The target was the capsular polysaccharide assembling protein CapF C-terminal domain-containing protein from Bacteroidota.

Target sequence: MKITPLDSFSRDDRGYISEYTHERTGQHLIVFSKAGAVRGGHYHKGLSPSKDPEITILLSGTCTFTWRLAGELDSQSAQVVAPARVEVPPGVWHALYADTDTSFIEMNSLDEHVADTFYEE

Starting nanobody, numbered sequentially along the chain: QVQLVESGGGLVQAGGSLRLSCAASGFTGEVWRMEWYRQAPGKEREGVASITRSGHGTRYADSVKGRFTISRDNAKNTVYLQMNSLKPEDTAVYYCNVENQLDGFNLDIYWGQGTQVTVSA

Nothing was measured in a lab: all structures and outcomes were computed predictions.

Ser50→Lys + Leu107→Asn was predicted to bind much more weakly than the starting nanobody, the initial reference. In CDR3, Leu107 had rested against target Val38, Gly41 and Trp93, while Ser50 in CDR2 only grazed target Leu73. The variant could not be placed reliably. Polar Asn may have suited the hydrophobic patch poorly, but the two mutations were not separated.

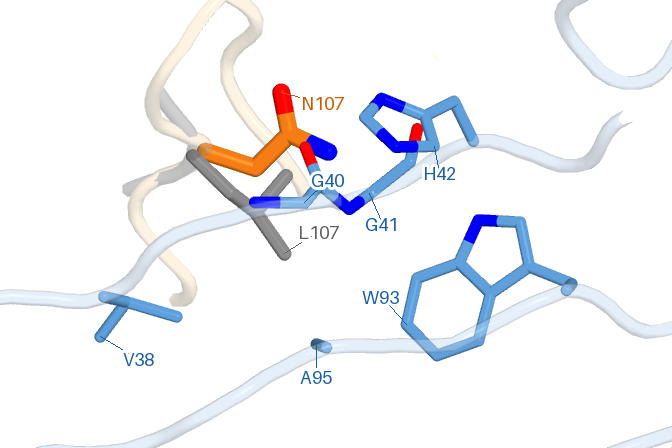
Leu107→Asn laid onto the earlier design's pose, with the old side chain gray, the new one orange, and target residues including Val38, Gly41 and Trp93 blue. Here and below, any dashes link polar atoms that lie close in one sampled model; the discussion ignores those that don't recur across predictions.

Asp103→Ser sent computed binding sharply down. This CDR3 aspartate had only brushed target Tyr119, yet no dependable complex emerged without it. Its contacts did not explain the loss.

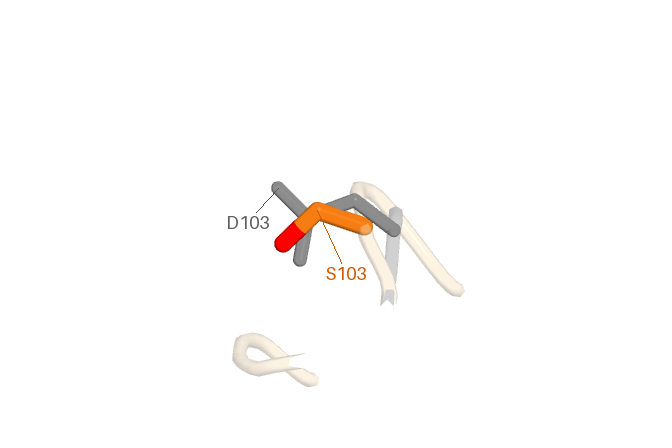
Asp103→Ser, with no target residue near enough to draw.

Glu99→Gln was expected to hurt. Glu99 in CDR3 had formed a salt bridge with target Arg68 and leaned on Trp93. Gln, similar in size but neutral, lost the bridge and hardly reached the ring, suggesting that the charge mattered. Binder Arg33 and Arg59 also lost interactions, although binder Gly57 gained a backbone hydrogen bond with target Glu121.

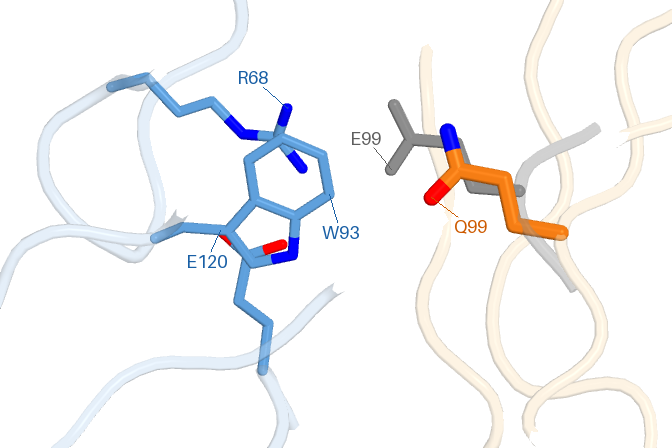
Glu99→Gln beside target Arg68, Trp93 and Glu120.

With Asp103→Pro, computed binding fell steeply, and no trustworthy binding position was found. Proline restricts the backbone, but flexible serine had fared badly too. A need for Asp's charge or its influence on loop shape would fit both results.

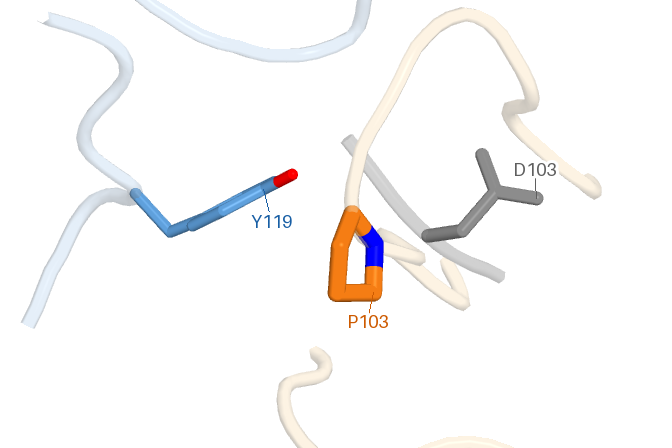
Asp103→Pro near target Tyr119.

Ser50→Phe + Gln101→Asn + Leu107→Met was predicted to bind more tightly and became the reference. Phe50 lay against target Gly71 and Leu73, a surface the small serine had scarcely reached. Asn101 in CDR3 stayed on target Tyr119 and added a hydrogen bond to the Gly41 backbone. Met107 kept leucine's contacts, including the backbone hydrogen bond with target Val38, and also reached Gly40. Fuller packing plausibly contributed, though no single mutation could be credited.

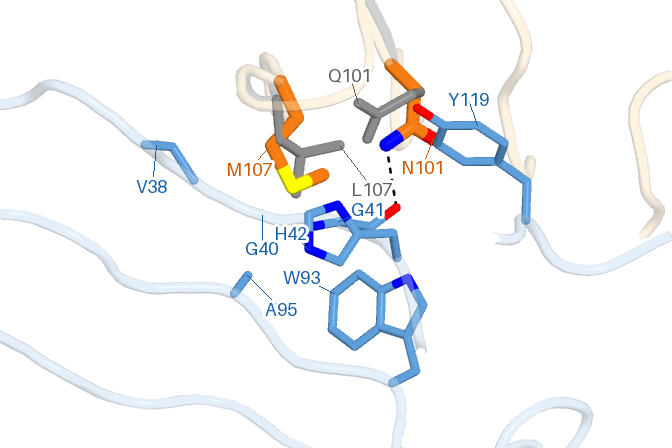
Leu107→Met and Gln101→Asn among target Val38, Gly40, Gly41, Trp93 and Tyr119.

Phe50→Ala + Asn101→Gln + Asn106→Asp was expected to hurt badly, leaving the binder's placement uncertain. Ala lacked the ring that had covered target Gly71 and Leu73, and Gln lengthened the side chain bonded to target Gly41. Asn106 in CDR3 had hydrogen-bonded to target Arg39. An acid might seem a natural partner for that arginine, but it did not rescue this combination.

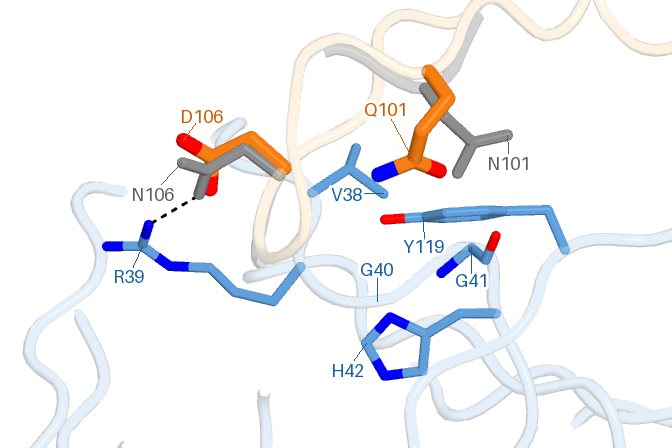
Asn101→Gln and Asn106→Asp with target Arg39, Gly40, Gly41 and Tyr119.

For Val48→Ile + Met107→Phe, computed binding went far down. Framework position 48 only skimmed target Leu73 with either residue. Phe107 kept methionine's packing partners and added target Ala95, but lost the backbone hydrogen bond with Val38, while binder Glu99 came off target Trp93. The rigid ring may have been too bulky to let the backbones pair.

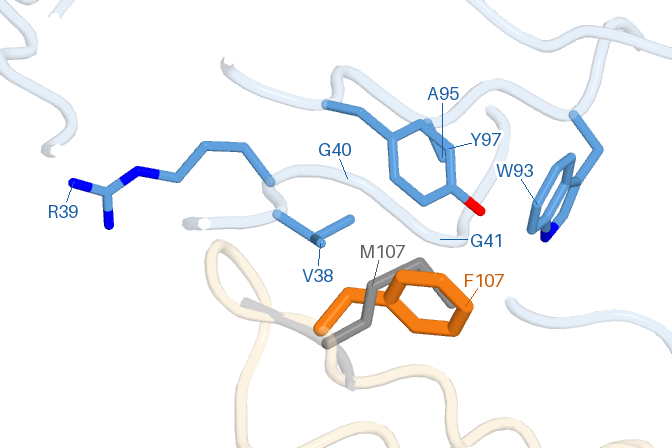
Met107→Phe amid target Val38, Gly40, Gly41, Trp93 and Ala95.

The Gly47→Asp design was predicted to bind much more weakly. The new framework side chain pressed on target Leu73, which glycine had hardly met, but brought a negative charge near target Asp74, making repulsion a likely cause. Hydrogen bonds from binder Arg33 to target Leu73 and from binder Asp103 to target Tyr119 also disappeared.

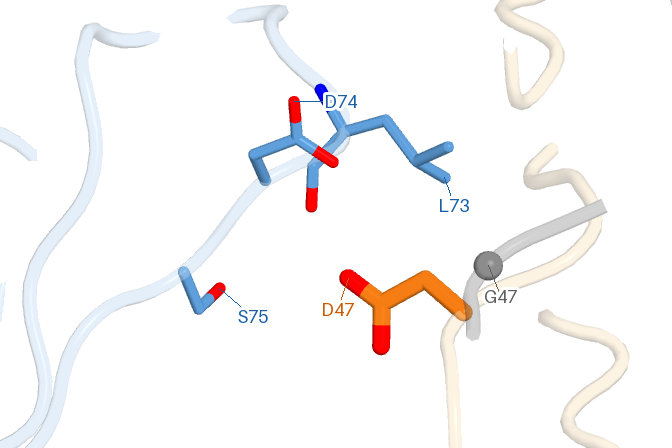
Gly47→Asp beside target Leu73, Asp74 and Ser75.

Gly47→Asp + Glu99→Gly lowered computed binding greatly and gave no reliable complex. It repeated the unfavorable framework acid and removed the side chain that had paired with target Arg68, so both mutations may have contributed.

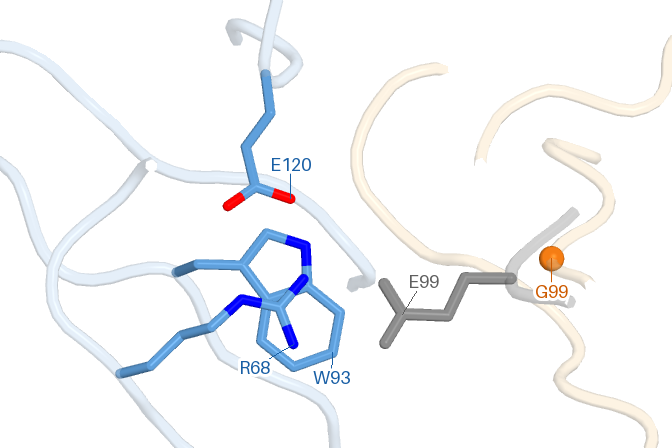
Glu99→Gly laid onto the earlier design's pose, with target Arg68, Trp93 and Glu120.

Phe50→Lys + Asn101→Ser + Asp103→Ala was expected to hurt severely. No credible arrangement remained to inspect. In the reference, these positions had supplied packing on target Gly71 and Leu73 and hydrogen bonds to Gly41 and Tyr119. Losing binder Asp103 might have been enough, given its earlier replacements.

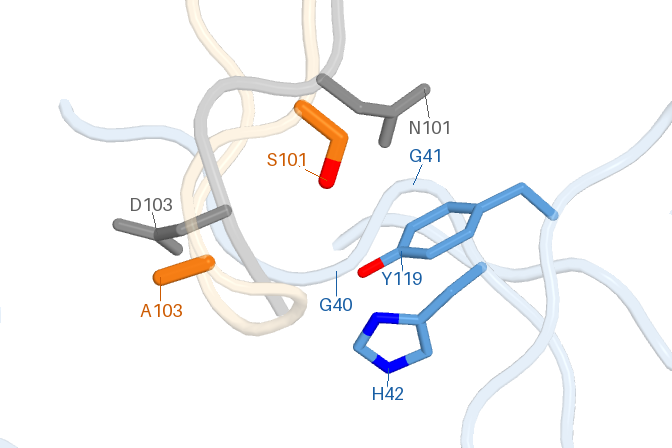
Asn101→Ser and Asp103→Ala near target Gly40, Gly41, His42 and Tyr119.

With Glu99→Met + Asn101→Ile + Met107→Ala, the nanobody was predicted to bind far more weakly, and its position was unresolved. Nonpolar Met and Ile could not reproduce the salt bridge to target Arg68 or the hydrogen bond to Gly41. Ala was probably too short to span target Val38 and Trp93.

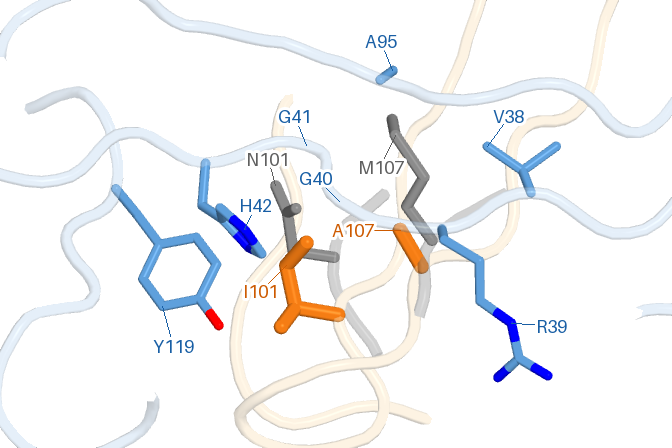
Met107→Ala and Asn101→Ile with target Val38, Gly40, Gly41 and Tyr119.

Thr52→Tyr brought computed binding down. Threonine in CDR2 had sat against target Glu121, the last residue of the chain, and tyrosine touched both Glu120 and Glu121. The wider contact brought no benefit and did not explain the decline.

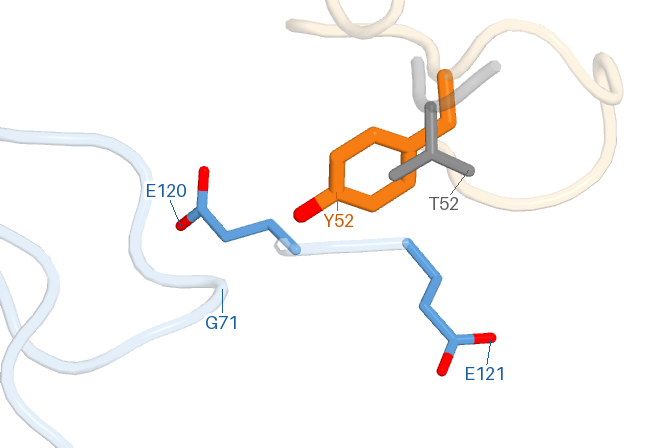
Thr52→Tyr beside target Gly71, Glu120 and Glu121.

Asn101→Gln + Gly104→Asp raised computed binding and was carried forward as the reference. Asp104 in CDR3 kept glycine's backbone hydrogen bonds to target His42 and His113, while its side chain met Thr117 and hydrogen-bonded to Tyr119. Binder Asp103 gave up its own bond to that tyrosine. The restored Gln101 bonded to the backbone of target Gly40 instead of Gly41 and lay against Gly41 and Tyr119. Either mutation could have supplied the gain.

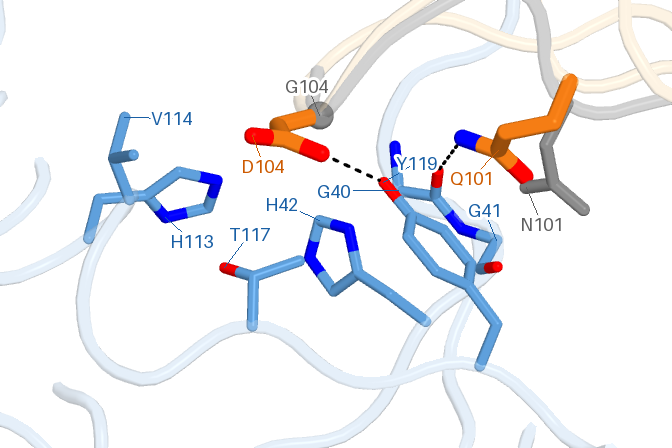
Gly104→Asp and Asn101→Gln among target Gly40, His42, His113, Thr117 and Tyr119.

Ala49→Val was expected to help, and it joined the reference. Both framework residues made only marginal contact with target Leu73. Elsewhere, binder Gly57 gained a backbone hydrogen bond with target Glu121, and binder Arg59 lost its bond to target Gly71. The effect was probably indirect, perhaps through a shift in CDR2.

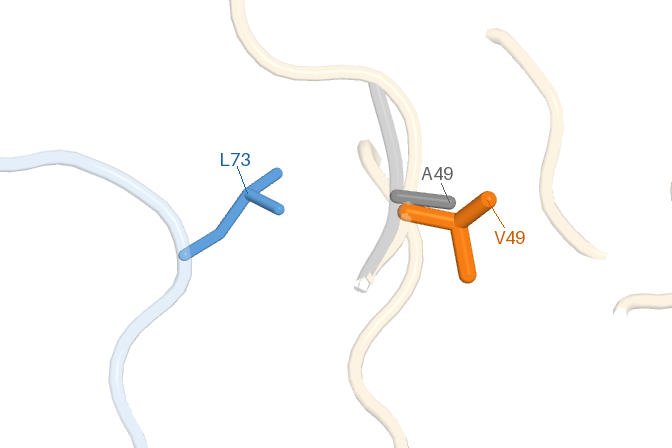
Ala49→Val near target Leu73.

Phe50→Tyr + Glu99→Asn + Asp104→Met was predicted to bind more weakly. Tyr50 preserved the ring's packing and added a hydrogen bond to the target Gly71 backbone. Asn99, however, lost the salt bridge with target Arg68, and Met104 traded the hydrogen bond to target Tyr119 for contact with Val114. Binder Ser54 and Gly57 also lost their bonds to target Glu121. These polar losses seemed to outweigh the gains.

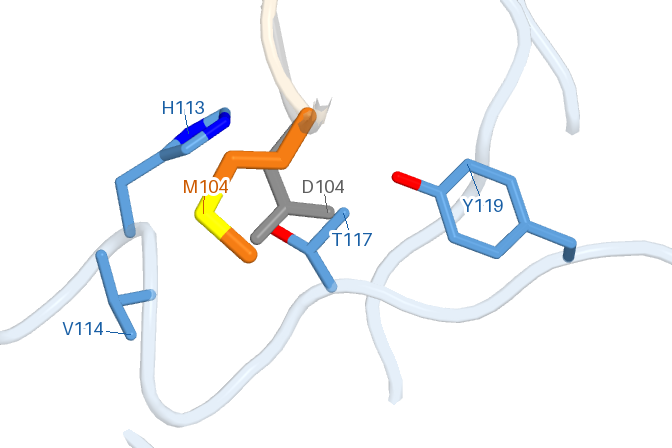
Asp104→Met with target His113, Val114, Thr117 and Tyr119.

After Thr52→Ser, computed binding dropped a long way. In this reference, threonine had nestled against target Glu120 and Glu121 and hydrogen-bonded to the latter's backbone. Serine retained only the packing with Glu121, and the bonds from binder Ser54 and Gly57 to that residue vanished as well. Threonine's methyl group may have held this small network in place.

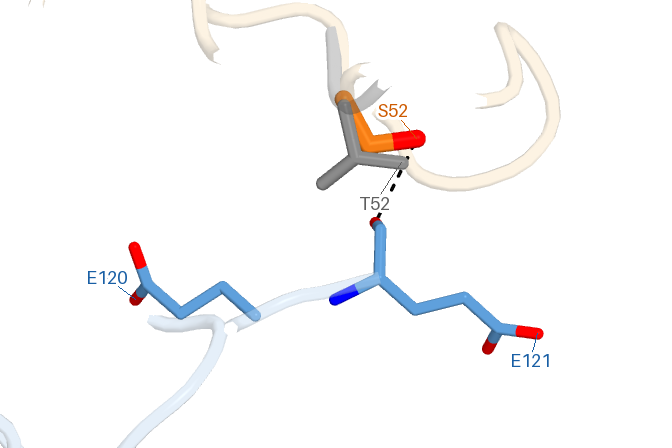
Thr52→Ser beside target Glu120 and Glu121.

The best design carried Ala49→Val + Ser50→Phe + Gly104→Asp + Leu107→Met, with position 101 back at its original Gln. It was predicted to bind much more tightly than the starting nanobody, with a confidently modelled interface.

Final sequence: QVQLVESGGGLVQAGGSLRLSCAASGFTGEVWRMEWYRQAPGKEREGVVFITRSGHGTRYADSVKGRFTISRDNAKNTVYLQMNSLKPEDTAVYYCNVENQLDDFNMDIYWGQGTQVTVSA

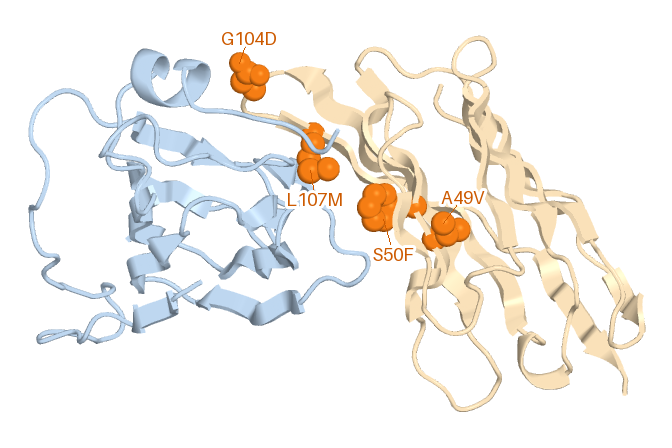
The whole final complex, with the target pale blue, the binder pale orange and the side chains that differ from the start as orange spheres.

Overall, the predictions favored a CDR3 that paired its backbone with target Val38 and Gly40, through binder Met107 and Phe105. Position 107 suited a flexible hydrophobic side chain, and position 101 an amide able to reach the target's backbone. The preferred loop also carried three acids: Glu99 facing target Arg68, Asp104 bonding to target Tyr119, and Asp103, which mattered despite little contact. In and beside CDR2, the predictions favored Val49, an aromatic ring at 50 over target Gly71 and Leu73, and a small, branched Thr52 at the target's chain end. The preferences at 50, 101, 104 and 107 rested on combined mutations and were less certain. The predictions argued against an acid at binder position 47, a neutral residue at 99, replacing Asp103, and Ser or Tyr at 52, and more tentatively against a polar, tiny or aromatic residue at 107.